Reading a nanobody interface on a hydrogenase expression/formation protein

The starting design is a nanobody with this sequence: ELQLVESGGGLVQAGGSLTVSCAASGFTVTFYSDGWSRQAPGKERELVAYISATGITTYEDTVKGRFTISRDNAKNTLYLQMNSLKPEDTAMYYCARQDYDRGAKTYWGQGTQVTVSG

Its target is a hydrogenase expression/formation protein, or possibly one domain of it: MSKAIKRLTNDLGYPLLDAASYDDFASAKGERVVFLTGDPVKNLETDDVAAILPELVQAFQYRFKPAVVDRAIEQSLRERYDVWPTPSLLFLRDGALIGAVPKVREWPDYLSEIKSILDRPQPATAQ

Here is the predicted structure of the unmutated complex.
């Protein structure tokens, strides 16, 4: 893990989710953000997203709880959620994916996109 | 039925321009993200352009400044304007939509071939 990602997990106490812990975190009541980092060597934006994520949590007054996804399960989650790019912030509500913010954004775009995701009512069950 | 259908591919000389289109049908007004991916022979498919539900765009580094993704919600059509085309842009171009109101399922088109000569 890069130094910026280690700051999230080691210094700020963000969970590092593995196969045993992911479902309990993701299915909990309320909003969650899970950080799919990608390969920090290949994805130059990964450390920028890692630096911004704590500021986003603070700006939304801790409305959503953050975690980092272990690279070992990253591919399975990308397949589960049909995630296209990395790095990505995936927003969950009560276990359902409600939106995604891929790559790095300018600060105002983060705020408008995340607000748009969070302000949506939960989608009705199809049937 | 839910469908994405690409069109507008073809042969173009290096330095030229081309617009590819993706017509979406059967989708109700929902919250979705759209993108264009490309796949060259012998290579993995790669995302080249993305537009969020709120209209914020993201580009792969090698196409930044040359490609523009846009979406006309009234026509339910996604576009990719490609300028300053290079031989390495030669690929099958696929549009995709991830519909967050349908379980975040991703729908793909069949692809349209773009070939850049010279």

Numbering is sequential along each chain, with no antibody scheme applied. The nanobody surrounds W84, in a target loop, with its L47, Y50, A96, Q98 and T106. Its CDR3 lays Y100 along a target strand and pairs D101 with target R120, while CDR2 reaches the target helix bearing D109 and E113. Every structure and outcome here is computed, and none rests on a binding measurement. Each variant is built from, and compared with, the best design so far, called the parent sequence.

1. What happens when Y100F removes a hydroxyl group from CDR3? Prediction: the variant is superior by the score and becomes the parent sequence. Both rings lie against target L97, I98 and G99, so the contacts alone do not explain the gain. This nonpolar stretch of strand may simply prefer a less polar ring.

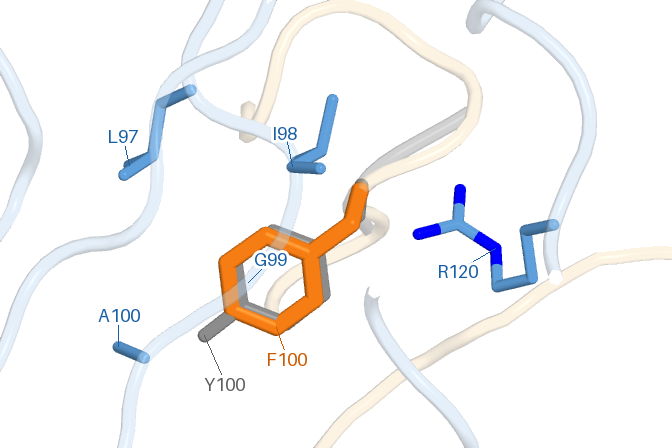
Y100F beside target L97 to A100 and R120, with the old side chain gray, the new one orange and target residues blue. In every panel, a dashed line is a polar contact in that particular model; a bond that most other predictions lack is treated as absent in the text.

2. How does the nanobody fare with G35D in CDR1 and D101R in CDR3? Prediction: it is far less likely to bind, by the model. Binder G35 grazes target W84 and binder D101 forms a salt bridge with target R120, but the variant cannot be placed reliably. Repulsion between arginines or a new charge beside the tryptophan could be responsible.

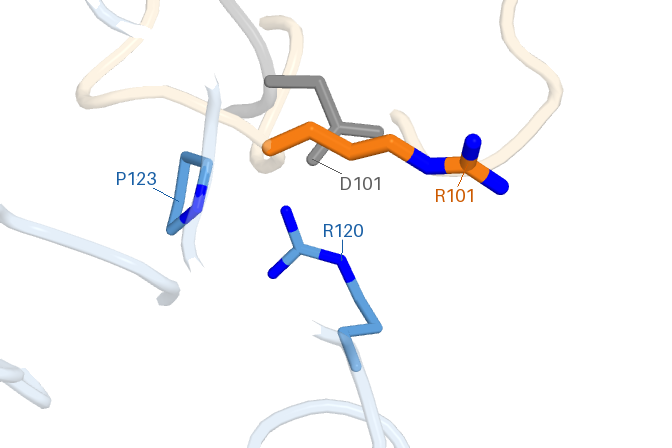
D101R near target R120 and P123, with the variant laid onto the parent's pose.

3. What does a smaller, branched side chain do in F100V? Prediction: the modelled interface deteriorates sharply. The phenylalanine covers target L97 to G99, whereas valine yields no dependable pose. Valine is also hydrophobic, but probably lacks the reach and flat face needed to cover the strand.

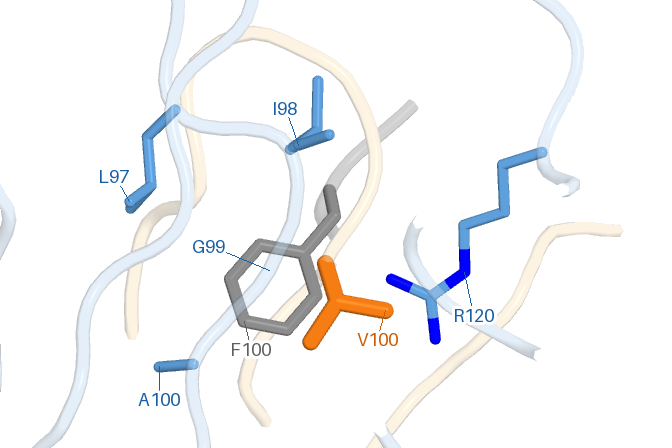
F100V with target L97 to A100 and R120.

4. Do two added methyl groups, G35A and G103A, make a difference? Prediction: computed binding is essentially unchanged, and the parent sequence stays. Binder G35 only brushes target W84, and G103 in CDR3 has no lasting partner. Neither alanine makes steady contact, which fits the neutral result.

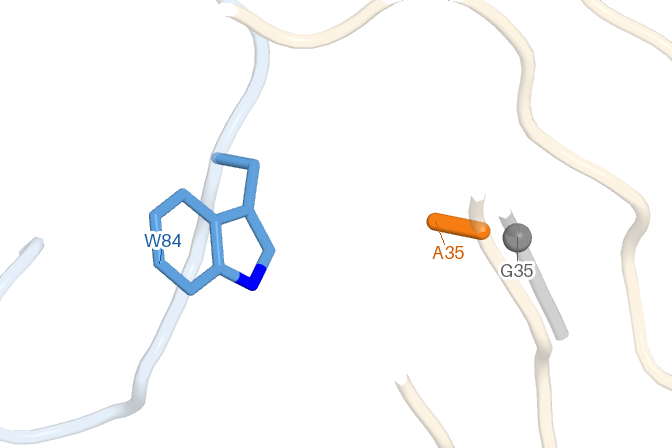
G35A beside target W84.

5. What follows when D101W puts a large aromatic group in place of an acid? Prediction: this variant is far inferior by the score. Tryptophan cannot reproduce the salt bridge to target R120, and no convincing pose emerges. Both variants that remove the aspartate fare badly, suggesting that the charge pair matters.

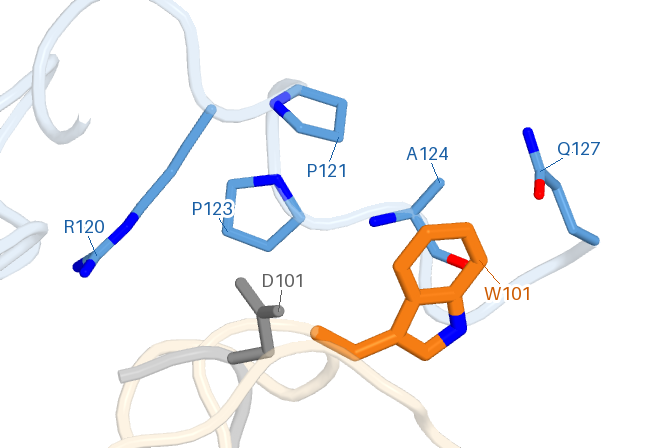
D101W near target R120, P121, P123, A124 and Q127.

6. How does T54I in CDR2 affect the fit? Prediction: modelled binding is improved, and the replacement is carried forward. Threonine only skims target E113 and S116, while isoleucine rests against both and S112, probably covering this helix better. Nearby, binder S52 and T58 lose hydrogen bonds to target E113 and R105, respectively, while binder Q98 gains one to target W84.

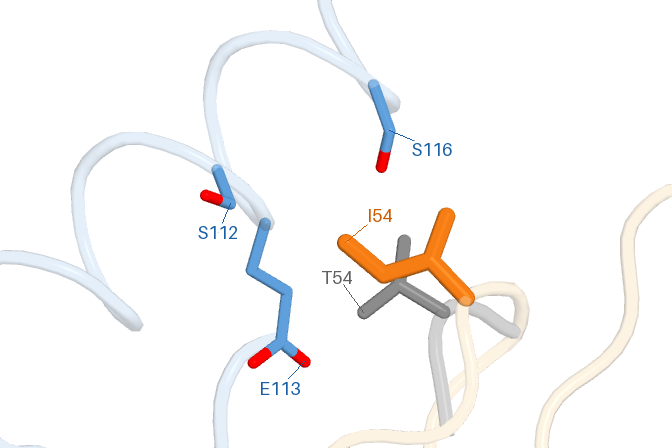
T54I with target S112, E113 and S116.

7. What about a small polar residue, F100T? Prediction: the model finds binding much less likely. In the parent sequence, F100 spans target L97 to A100 and its backbone hydrogen-bonds to target R120. With threonine the pose is uncertain, and as with valine, a short branched side chain seems a poor substitute for the ring.

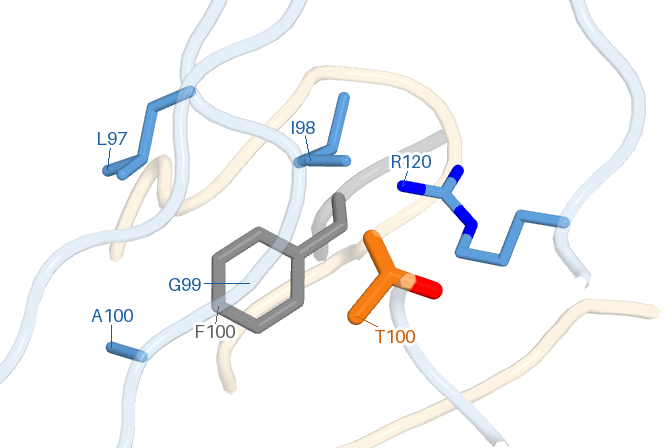
F100T laid onto the parent's pose, near target L97 to A100 and R120.

8. What comes of pairing T58V in CDR2 with A104L in CDR3? Prediction: the pair is inferior by the score. Valine keeps the threonine's contacts with target K103 and R105, and leucine adds target Y81 to the alanine's contact with target L97. However, binder Q98 loses its hydrogen bonds to target W84 and the Y81 backbone, and binder Y50 leaves W84. The bulkier leucine may disturb this region, though the pair does not isolate it.

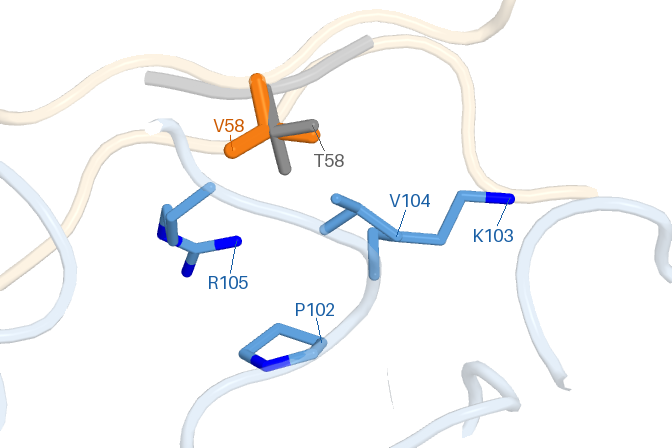
T58V beside target P102 to R105.

9. How does a long, flexible side chain serve in F100M? Prediction: expected binding is greatly reduced. Methionine retains target I98 and G99 and the backbone hydrogen bond to target R120, but gives up the ring's contacts with target L97 and A100. Covering the whole stretch appears to take a broad, rigid surface.

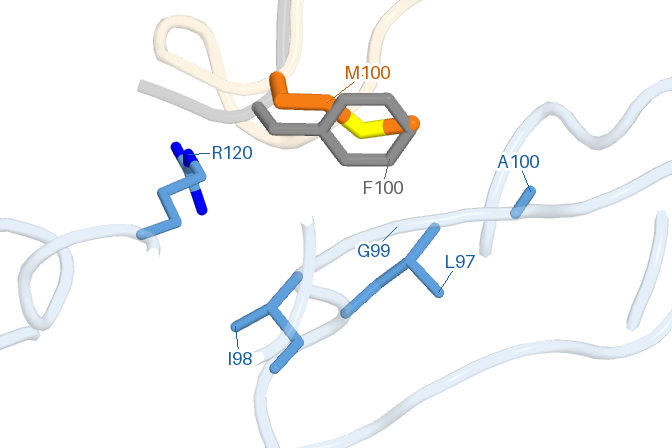
F100M with target L97 to A100 and R120.

10. What if I56S in CDR2 accompanies A104L? Prediction: by the score, the variant is markedly inferior. In the parent sequence, I56 touches target D109 and A104 touches target L97; the variant has no trustworthy pose. Lost packing at the helix, added bulk at the strand, or both could be the cause.

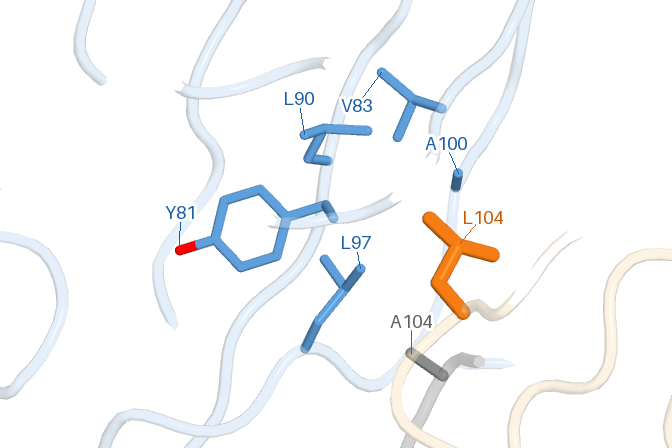
A104L among target Y81, V83, L90, L97 and A100.

11. What is the effect of I56M alone? Prediction: the modelled interface deteriorates. Methionine keeps the isoleucine's contact with target D109 and adds target E113, and the hydrogen bonds from binder S52 and T58 return. Yet target W84 loses its packing with binder A96 and its hydrogen bond with binder Q98, which may outweigh those gains.

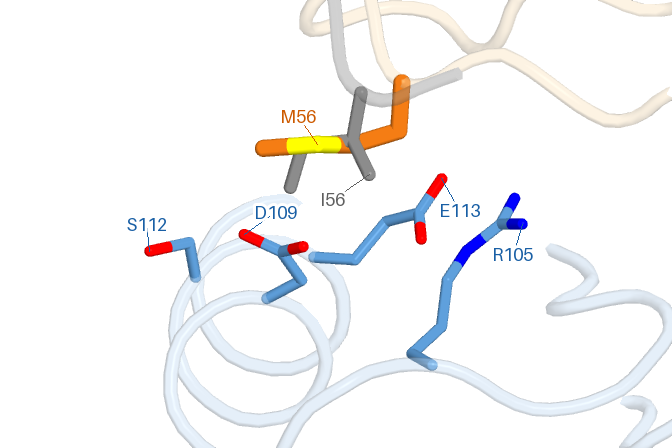
I56M near target R105, D109, S112 and E113.

12. How does T58V perform alongside T30S in CDR1? Prediction: this variant is more likely to bind, by the model, and becomes the parent sequence. Binder position 30 has no steady contact either way, and valine meets target K103 and R105 just as threonine does. The contacts leave the gain unexplained, and neither replacement can take sole credit.

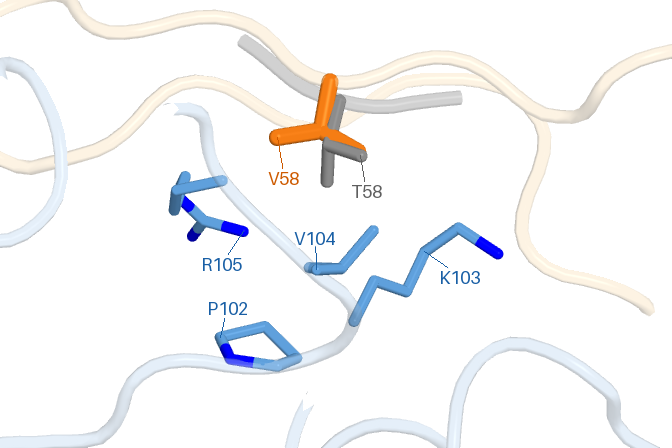
T58V with target P102, K103, V104 and R105.

13. What do two new phenylalanines, Y50F and A104F, bring? Prediction: computed binding is strongly reduced. Binder position 50 keeps target P102 but loses target W84, while binder F104 reaches only target L97, as alanine does. Hydrogen bonds from binder S33 and Q98 to W84 also vanish, so either replacement may be loosening the fit around the tryptophan.

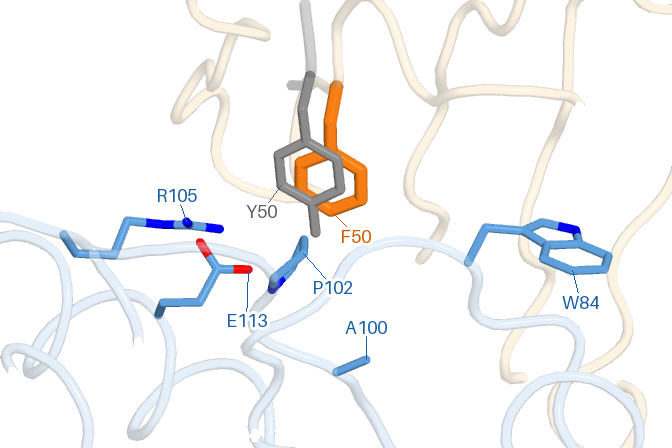
Y50F near target W84, A100, P102, R105 and E113.

14. How does CDR2 respond to S52D with I54L? Prediction: the modelled interface deteriorates severely. Where serine rests on target E113, aspartate gains a salt bridge to target R105 but sits close to the negative charge of E113. Leucine keeps E113 while losing the isoleucine's contacts with target S112 and S116. Repulsion and poorer helix coverage are both plausible costs.

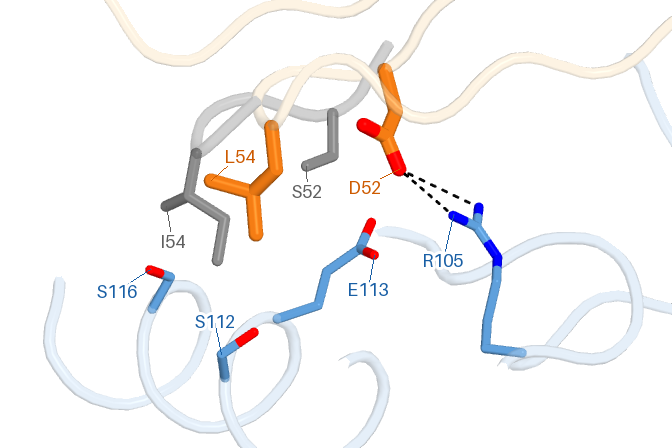
I54L and S52D with target R105, S112, E113 and S116.

15. What results from F31L in CDR1 together with I56N? Prediction: binding becomes far less likely, by the model. Binder F31 lies against target S116, I117 and R120, of which leucine keeps only R120. Asparagine hydrogen-bonds to target S112 and E113 but drops the isoleucine's contact with target D109, and the hydrogen bonds to target W84 disappear. The new polar contacts apparently cannot offset these losses.

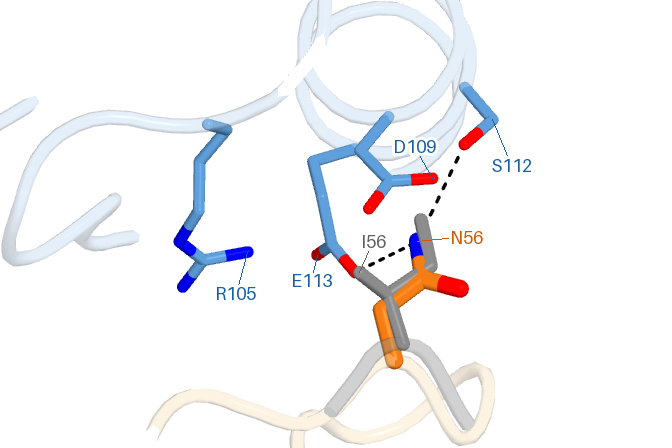
I56N beside target R105, D109, S112 and E113.

16. Where do D34T in CDR1 and F100R lead? Prediction: the variant is greatly inferior by the score. Binder D34 makes only glancing contact with target W84, while binder F100 covers target L97 to A100; the variant finds no reliable placement. A charged arginine probably suits that nonpolar strand poorly, although D34T may contribute.

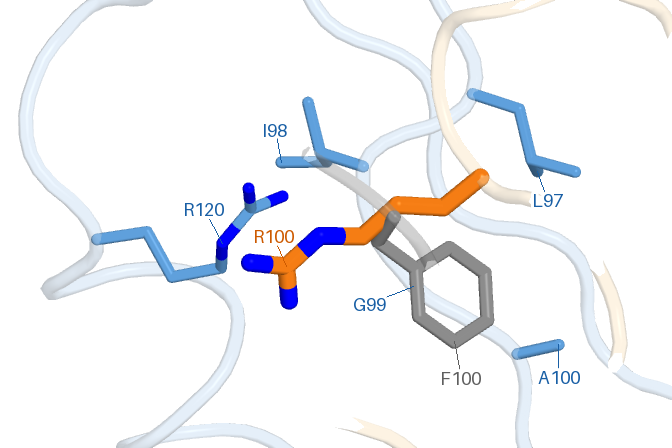
F100R laid onto the parent's pose, beside target L97 to A100 and R120.

17. What changes when K105N removes a positive charge from CDR3? Prediction: modelled binding is sharply reduced. Lysine lightly touches target D82, asparagine has no steady partner, and binder S33 loses its hydrogen bond to target W84. Weaker attraction to D82 is possible, but the contacts do not account for so large an effect.

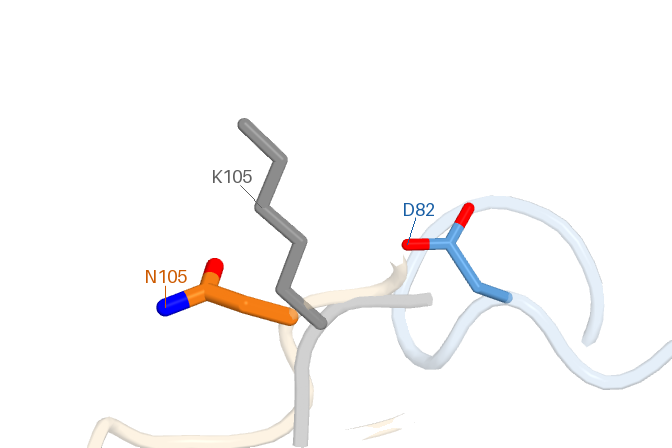
K105N near target D82.

The best design overall is variant 12, which carries T30S, T54I, T58V and Y100F. It is far superior to the start by the score, and its interface is predicted with confidence.

Its sequence is: ELQLVESGGGLVQAGGSLTVSCAASGFTVSFYSDGWSRQAPGKERELVAYISAIGITVYEDTVKGRFTISRDNAKNTLYLQMNSLKPEDTAMYYCARQDFDRGAKTYWGQGTQVTVSG

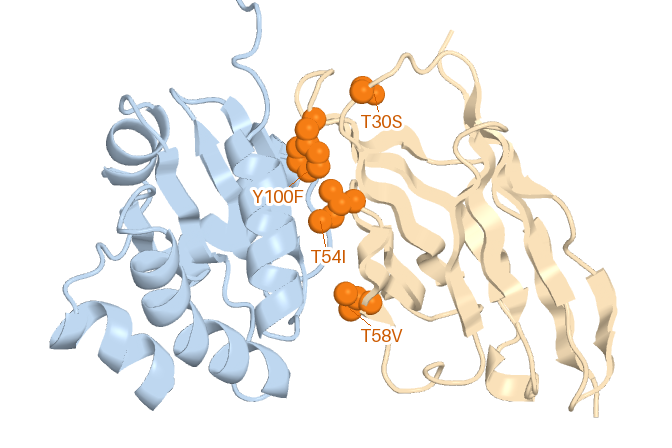
The final complex, with the target pale blue, the binder pale orange and side chains that differ from the start as orange spheres.

The predictions favor a binder that holds several patches at once. The target strand from L97 to A100 is best served by phenylalanine at binder position 100, ahead of tyrosine and far ahead of valine, threonine or methionine. Beside it, the favored design keeps D101 for the salt bridge to target R120, with the ring of binder F31 against target S116, I117 and R120. Along the target helix from D109 to S116, branched hydrophobic isoleucines are preferred at binder positions 54 and 56, while binder V58 meets target K103 and R105.

Around target W84, the predictions favor packing from binder L47, Y50 and A96 and hydrogen bonds from binder S33 and Q98. They also favor keeping binder K105, despite its slight contact. They argue against trading away contacts at W84 for new ones elsewhere and, more tentatively because these replacements come only in pairs, against bulk at binder position 104, an acid at 52 or a small polar residue at 56.